User: The target is a DUF4177 domain-containing protein from Roseobacteraceae: MKMFEHEVLTFDVGSRKGAAEMENTLREWGAMGWEVVSAVPHNAKPQGFLVFMKRETIKGHDASEEAA

The starting binder is a nanobody, numbered sequentially along its chain: EVQLVESGGGLVQPGGSLRLSCAASGFTFSTILNAWFRQAPGKEREGVSGISGDGSSTYYADSVKGRFTISSDNAKNTVYLQMNSLRPEDTAVYYCARYVLPSSSGGSPYLYRYWGKGTLVTVSS

Predicted complex (target, then binder):
Amino acid sequence: MKMFEHEVLTFDVGSRKGAAEMENTLREWGAMGWEVVSAVPHNAKPQGFLVFMKRETIKGHDASEEAA
Amino acid sequence: EVQLVESGGGLVQPGGSLRLSCAASGFTFSTILNAWFRQAPGKEREGVSGISGDGSSTYYADSVKGRFTISSDNAKNTVYLQMNSLRPEDTAVYYCARYVLPSSSGGSPYLYRYWGKGTLVTVSS
């Protein structure tokens, strides 16, 4: 059975700098095995987004059912 | 103000060991991910290992599994990377990164990311 961890990240994309920070962060999290599930508008900032991330349970170790 | 200070890098022979530390100061927000990245000359920076803020989850790049161990001591605000069985291909500048969400307060809800300056690890016979 596949299991996932989730995190919700918040970005301000109202500027070119902010958009670049989001892109860099997503790339970095991708290197750690996280992928984007969805993005939705943030109600606290006019150009903010909530980005829902998931990562499959670590391998090797993978699957609580994989013992050896 | 949050600062990340790496230490423990150096020159080591193949098969040797090093322990890297990443000490954080000014930590006032919830850390959600601590990570180690590395970058060898002429190559893209790559992820090495990560540990969740509460220490419950760890991640390792395939190239380091079984040789490197990430851990954290939240009382000391420090993350460690124990590197064993080092190989020449592990030669790189190692960076720690920390991702912090201050959204538990009503102020700025945005993700902050902090990087150390990097520490050089050279594995040479």

How does it sit?

Expert: All structures and binding outcomes here are computed, not measured. Binder Ile32, Leu33, Ala35, Phe37 and Tyr99 cover a target helix around Glu28, Trp29 and Met32, while binder Arg45 and Arg113 pair with its glutamates. CDR3 runs along the target strand from Leu9 to Asp12, and CDR2 reaches target Glu5 and Arg55. Each mutant edits the best design so far and is compared with it.

User: Binder Tyr110 lies against target Thr10, Phe11 and Asp12, and Arg113 forms salt bridges with target Glu21 and Glu28. Evaluate Y110N+R113H: better, worse or equivalent?

Expert: A far worse predicted binder, with no reliable pose. Histidine is shorter than arginine and mostly neutral, so lost charge pairing may contribute.

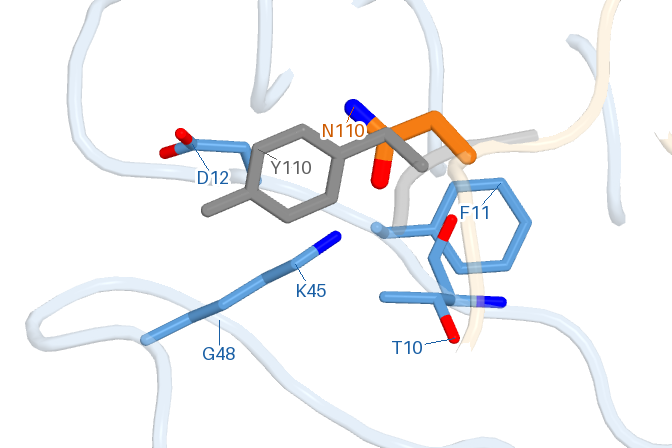
Y110N near target Thr10, Phe11 and Asp12, with the old side chain gray, the new orange and target residues blue. Each close-up shows one of several predicted models, with close polar atoms joined by dashes; a bond that most other predictions lack is treated as absent in the text.

User: Binder Ser57 hydrogen-bonds to target Glu5, Tyr59 touches target Met32 and Arg55, and Leu111 touches target Leu9 and Phe11, pairing backbones with Thr10. Would S57R+Y59R+L111D hold on more firmly?

Expert: No, far less firmly in the prediction, which finds no convincing placement. Aspartate probably suits Leu111's greasy surroundings poorly, though no edit is isolated.

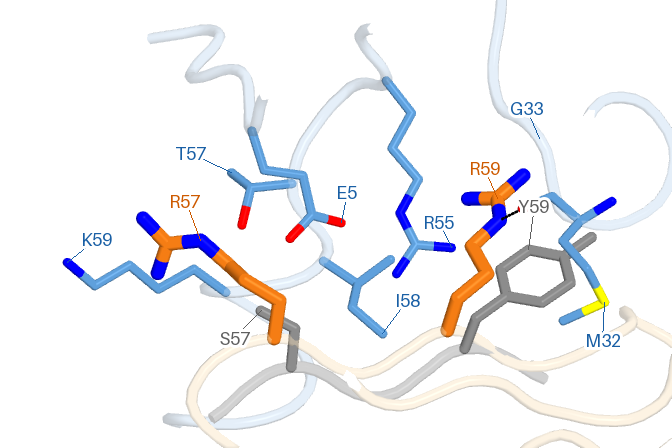
Y59R and S57R near target Glu5, Met32 and Arg55.

User: Binder Ile32 rests on target Trp29, and Tyr59 on target Met32 and Arg55. Is I32M+Y59R expected to enhance or reduce affinity?

Expert: It is expected to enhance it, and both edits carry forward. The binder's new methionine adds target Glu7 and Leu9. Arg59 forms a salt bridge with target Glu5, hydrogen-bonds to the Glu56 backbone and lies against Arg55 and Ile58, while binder Ser57 gains a hydrogen bond to target Arg55. These gains apparently outweigh bringing positive charges close together.

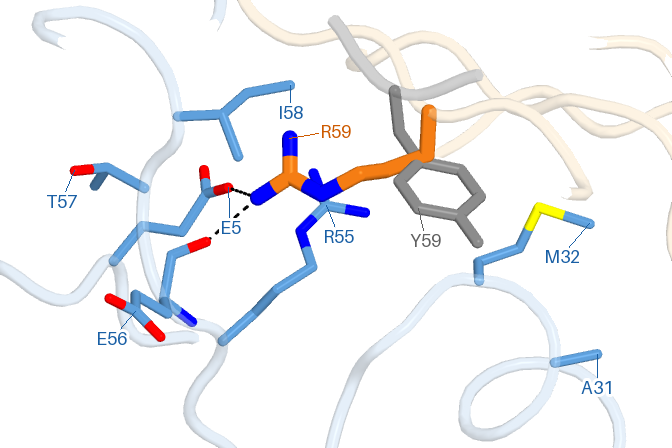
Y59R among target Glu5, Arg55, Glu56 and Ile58.

User: Binder Arg59 now pairs with target Glu5, while Ser108 grazes target Thr10, His42, Lys45 and Leu50. Does R59Y+S108I make the binder less sticky?

Expert: Yes, it is predicted to be less sticky. Ile108 meets target His42 and Lys45, and Tyr59 contacts target Met32 and the Ala31 backbone. The salt bridge and binder Ser57's bond to target Arg55 disappear, the likely cost.

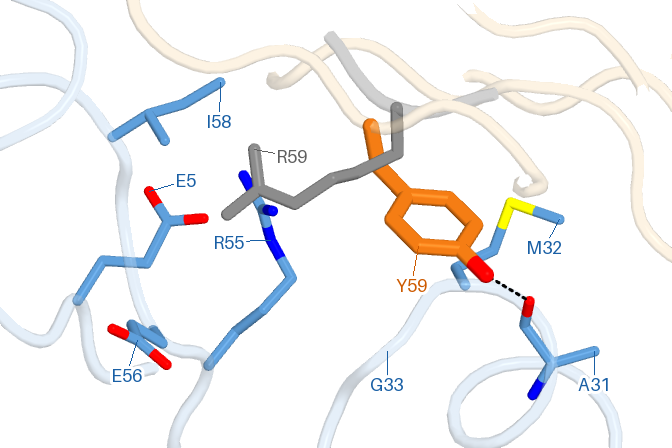
R59Y near target Glu5, Ala31 and Met32.

User: Binder Ser57 bonds to target Glu5 and Arg55, and Arg113 to target Glu21 and Glu28. How does S57T+R113Y rate?

Expert: Far worse as a predicted binder, without a trustworthy pose. Tyrosine cannot balance the acidic helix, and threonine's extra methyl may crowd position 57.

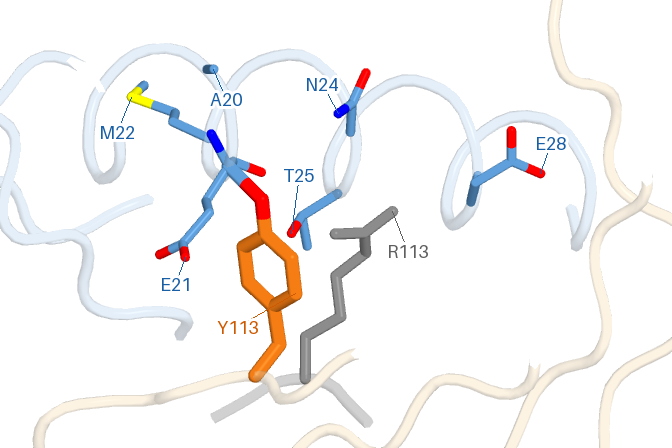
R113Y near target Glu21, Thr25 and Glu28.

User: Binder Leu33 touches target Trp29 and Met32, and Ser108 only brushes the target around Lys45. Would L33Q+S108L grip more firmly?

Expert: No, the modelled grip is far weaker and the placement uncertain. A polar amide plausibly matches that hydrophobic patch less well than leucine.

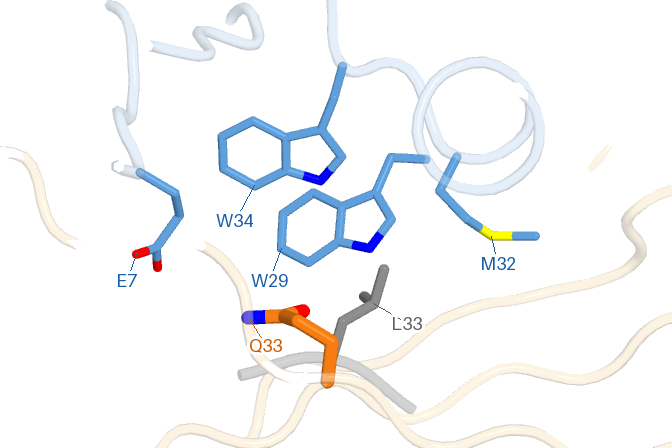
L33Q, overlaid on the earlier pose, near target Trp29 and Met32.

User: Binder Tyr99 lies on target Thr25, Glu28 and Trp29, hydrogen-bonding to Glu28. Tyr110 touches target Thr10 through Asp12, plus Lys45. Should Y99F+Y110P raise or lower affinity?

Expert: It is expected to lower it greatly, and no dependable pose emerges. Phenylalanine lacks the bonding hydroxyl, and proline may distort the backbone beside binder Leu111's strand pairing.

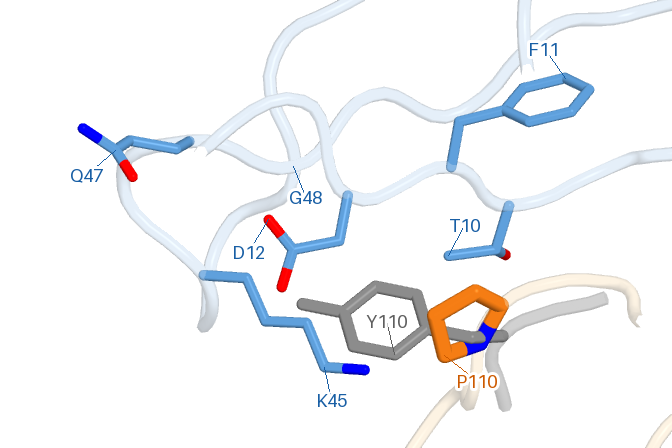
Y110P near target Thr10, Phe11 and Asp12.

User: Binder Ser57 and Arg59 both engage target Glu5 and Arg55. Is S57D+R59Y less sticky?

Expert: Yes, less sticky by prediction. Asp57 forms a salt bridge with target Arg55 but sits against the like-charged Glu5, while Tyr59 turns to target Ala31 and Met32. A neutral hydroxyl probably fits better between opposite charges, though losing Arg59 could also explain it.

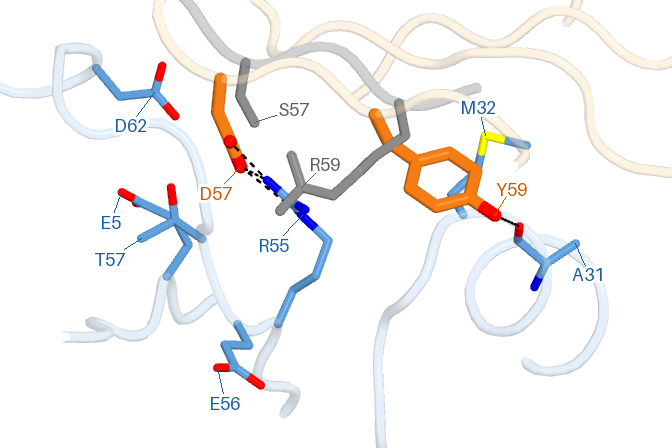
R59Y and S57D near target Glu5, Met32 and Arg55.

User: Binder Ala35 touches target Met32, and Ser108 skims the region around target Lys45. What is the verdict on A35V+S108D?

Expert: A worse predicted binder. Asp108 only grazes target Lys45. Val35 still touches target Met32, but binder Leu33 and Phe37 lose it, suggesting that valine's bulk pushes its neighbors away.

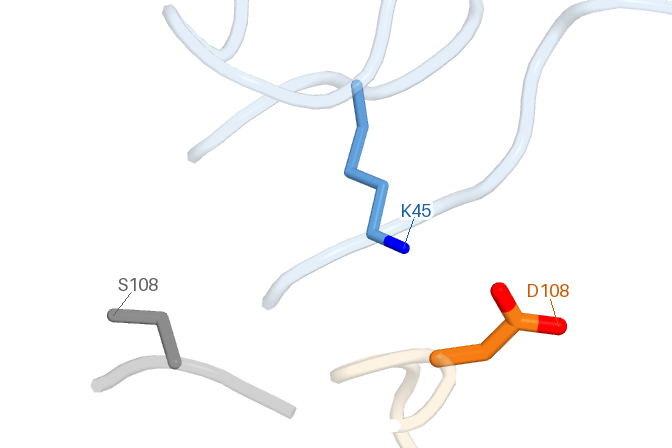
S108D near target Lys45, with the old binder overlaid on the new pose.

User: Binder Ser57 and Arg59 bond to target Glu5, and Tyr99 sits on the target helix. Would S57M+R59Q+Y99K hold more tightly?

Expert: No, far less tightly in the prediction, with no credible pose. A hydroxyl, a salt bridge and an aromatic ring go together, so the cause cannot be singled out.

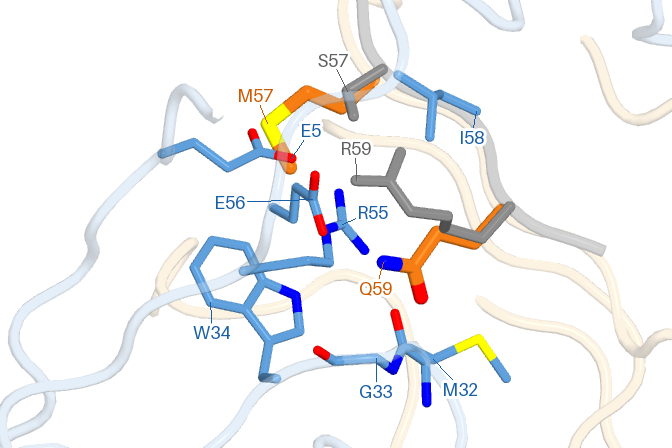
R59Q and S57M, overlaid on the earlier pose, near target Glu5 and Arg55.

User: Binder Gly50 scarcely reaches target Met32, and Ser57 bonds to target Glu5 and Arg55. Is G50K+S57I likely to help or hurt affinity?

Expert: It is expected to hurt badly, leaving the placement unresolved. Lysine may lack room where glycine sat, and isoleucine cannot make serine's side-chain hydrogen bonds.

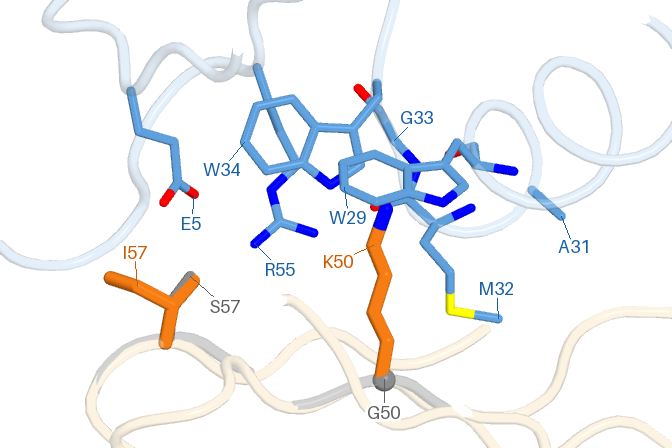
S57I and G50K, overlaid on the earlier pose, near target Glu5, Met32 and Arg55.

User: Binder Tyr99 covers target Thr25, Glu28 and Trp29, and Tyr110 the target strand around Phe11. Does Y99N+Y110H lose stickiness?

Expert: Yes, predicted stickiness falls sharply, and no pose is reliable. Asparagine is probably too small to replace the ring against the helix.

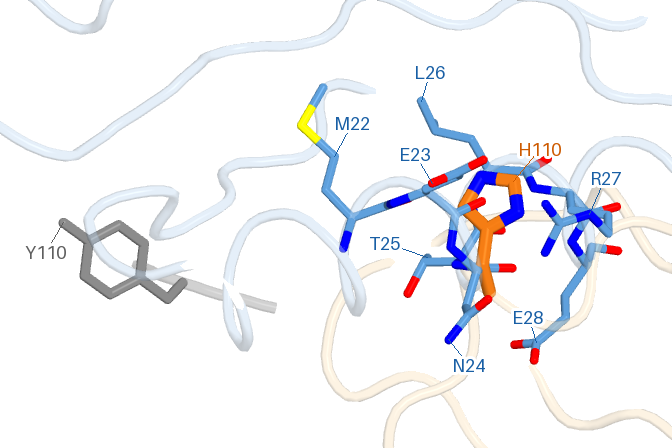
Y110H, overlaid on the earlier pose, with target Asn24, Thr25 and Glu28.

User: Binder Ser52 and Leu101 have no lasting target contact, while Tyr110 touches target Thr10 through Asp12 and Lys45. How does S52N+L101Y+Y110S compare?

Expert: It is a better predicted binder and becomes the best design so far. Asn52 hydrogen-bonds to target Glu5 and Arg55, and Tyr101 to the backbone of target Val8 and Thr10. Ser110 keeps only target Phe11. Binder Arg113 gains packing against target Glu21 and Asn24, while binder Met32 loses target Glu7 and Leu9. The new hydrogen bonds plausibly outweigh the lost packing, and position 110 evidently needs no ring here.

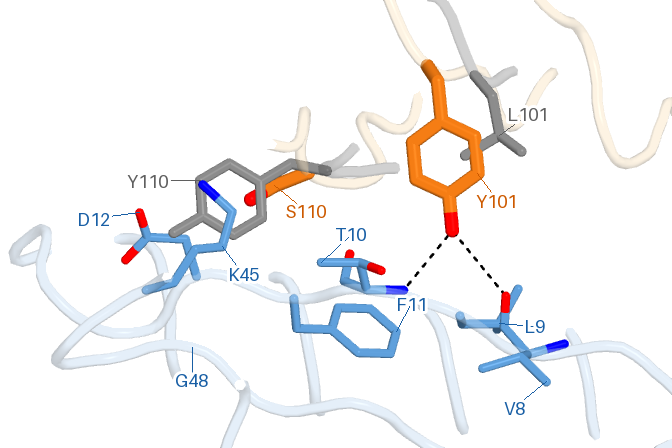
Y110S and L101Y along target Val8 through Asp12.

User: Binder Leu33 touches target Trp29 and Met32, Ser56 has no steady partner, and Ser110 touches target Phe11. Would L33K+S56F+S110T bind more firmly?

Expert: No, predicted binding is far weaker, with no settled pose. As with glutamine, a polar group at position 33 may spoil the hydrophobic patch, though other edits accompany both.

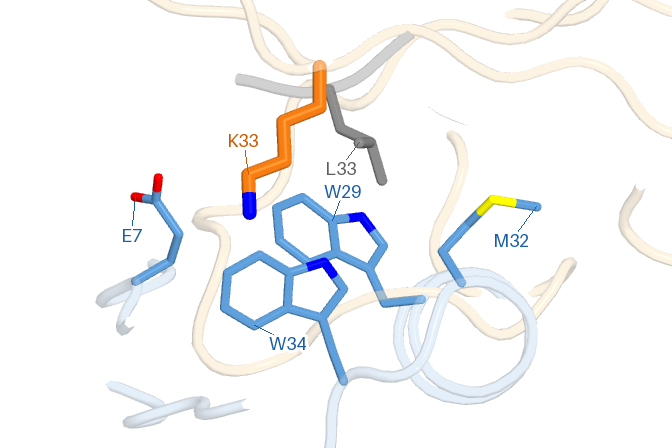
L33K, overlaid on the earlier pose, near target Trp29 and Met32.

User: Binder Ser56 makes no stable contact, and Tyr99 hydrogen-bonds to target Glu28. Is S56G+Y99F affinity-enhancing or affinity-reducing?

Expert: Expected to be reducing. Gly56 stays unengaged, and Phe99 keeps the helix packing without the hydrogen bond. Binder Phe37 gains target Ala31 and Leu111 gains target Trp29, while Arg113 loses target Asn24. The missing hydroxyl is the likeliest cause, although glycine may also loosen CDR2.

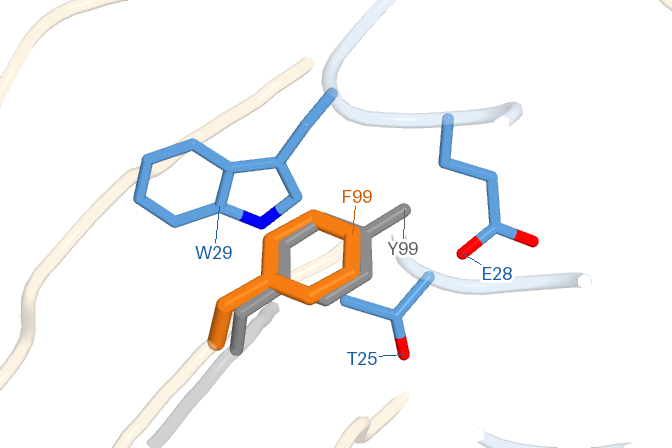
Y99F against target Thr25, Glu28 and Trp29.

User: Binder Ser30 has no regular contact, and Ser108's backbone now hydrogen-bonds to target Lys45. Is S30I+S108I less sticky?

Expert: No, it is predicted to be stickier, and both edits are kept. Ile108 retains the backbone bond and nestles against target His42, Ala44 and Lys45, while binder Ser110 gains target Asp12. Ile30 has no steady partner, so the added loop packing is the likelier cause. S108I's earlier setback may therefore reflect the accompanying R59Y.

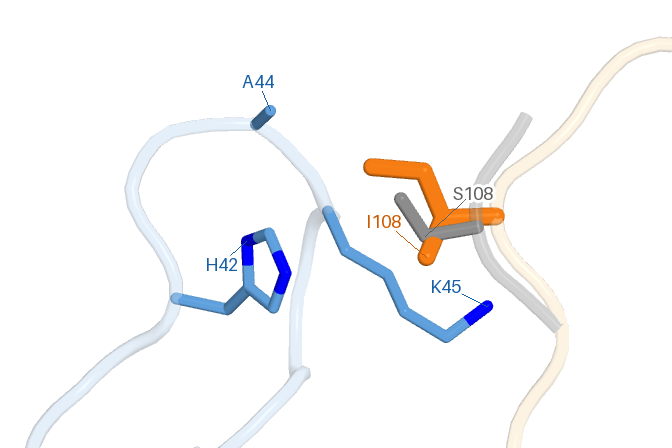
S108I against target His42, Ala44 and Lys45.

User: Binder Ala35 touches target Met32, Ser57 bonds to target Glu5 and Arg55, and Arg113 pairs with target Glu21 and Glu28. Evaluate A35V+S57M+R113N.

Expert: A far worse predicted binder. Val35 and binder Phe37 lose target Met32, Met57 touches target Thr57 instead of its old partners, and Asn113 offers only a hydrogen bond to target Glu21. Binder Arg59 trades target Glu5 for the Met32 backbone. Losing charge pairing in separate regions probably explains much of the drop.

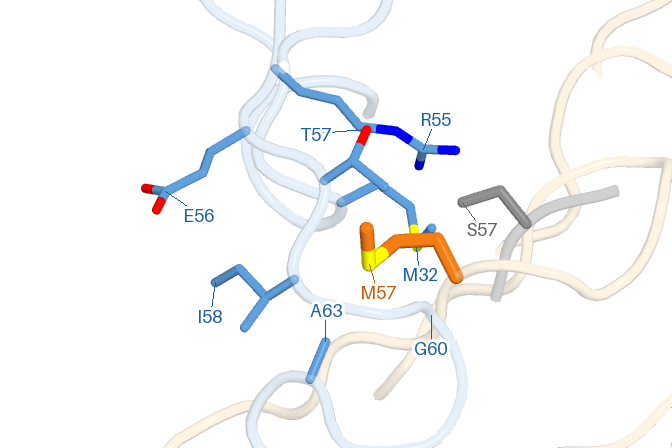
S57M near target Arg55, Thr57 and Ile58.

User: Binder Thr58 brushes target Ile58, and Arg59 pairs with target Glu5. Would T58K+R59Y hold more firmly?

Expert: No, less firmly as modelled. Lys58 merely skims target Arg55 and Ile58, Tyr59 rests on target Met32, and binder Asn52 loses its hydrogen bonds. Arg59 seems to support the surrounding polar network.

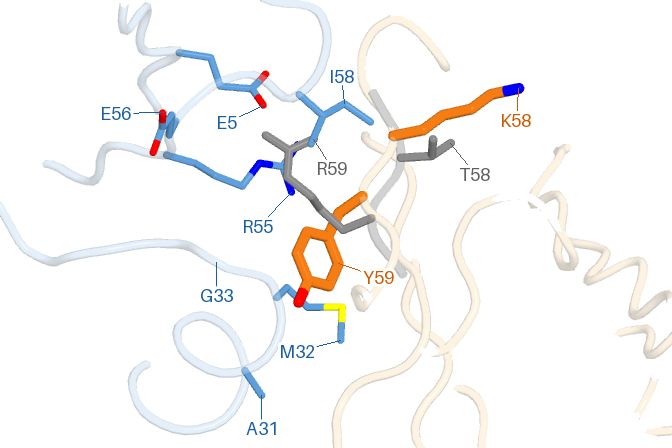
R59Y and T58K near target Met32, Arg55 and Ile58.

User: Binder Ser57 and Arg59 share target Glu5 and Arg55. Should S57G+R59N enhance or reduce affinity?

Expert: It is expected to reduce it. Gly57 hardly reaches target Arg55, and Asn59 hydrogen-bonds to target Arg55 and the Met32 backbone. Neither engages target Glu5, which is probably the cost.

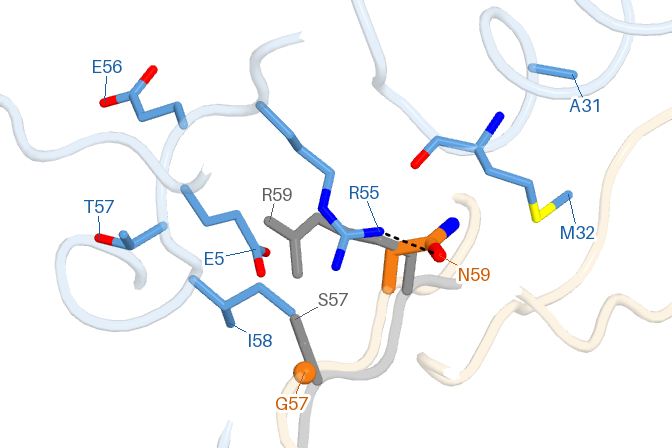
R59N and S57G near target Glu5, Met32 and Arg55.

User: Which design is best overall?

Expert: The one carrying S30I+I32M+S52N+Y59R+L101Y+S108I+Y110S, predicted to bind far better than the start, with a confidently modelled interface: EVQLVESGGGLVQPGGSLRLSCAASGFTFITMLNAWFRQAPGKEREGVSGINGDGSSTRYADSVKGRFTISSDNAKNTVYLQMNSLRPEDTAVYYCARYVYPSSSGGIPSLYRYWGKGTLVTVSS

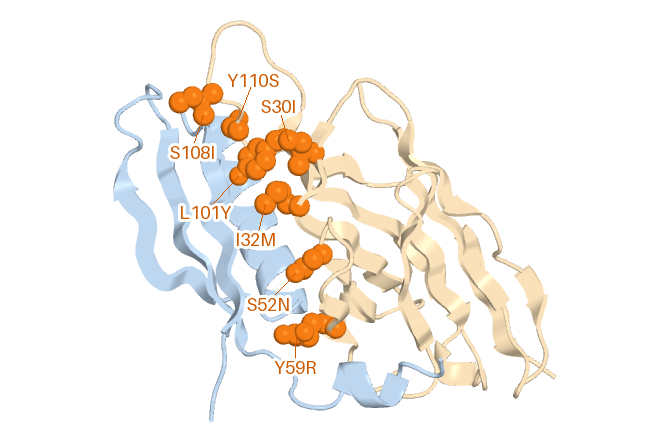
The final complex, with the target pale blue, the binder pale orange and changed side chains as orange spheres.

User: What does this target want from a binder?

Expert: Edits always came in groups, so individual preferences are inferences. Around target Trp29 and Met32, the predictions favor hydrophobic binder residues: Met32, Leu33, Phe37 and a small Ala35. On the helix's acidic part, they favor binder Tyr99, with both ring and hydroxyl, and a positive Arg113.

At target Glu5 and Arg55, they favor neutral hydrogen-bonding side chains, binder Asn52 and Ser57, alongside a long, positive Arg59. Along the target strand, they favor binder Leu111's packing and backbone pairing and Tyr101's hydrogen bonding, with serine sufficient at 110. Binder Ile108 adds nonpolar contact with the target loop from His42 to Lys45.

The predictions argue against polar or charged side chains at binder positions 33 and 111, extra bulk at 35 and 50, and replacing Ser57, Arg59, Tyr99 or Arg113.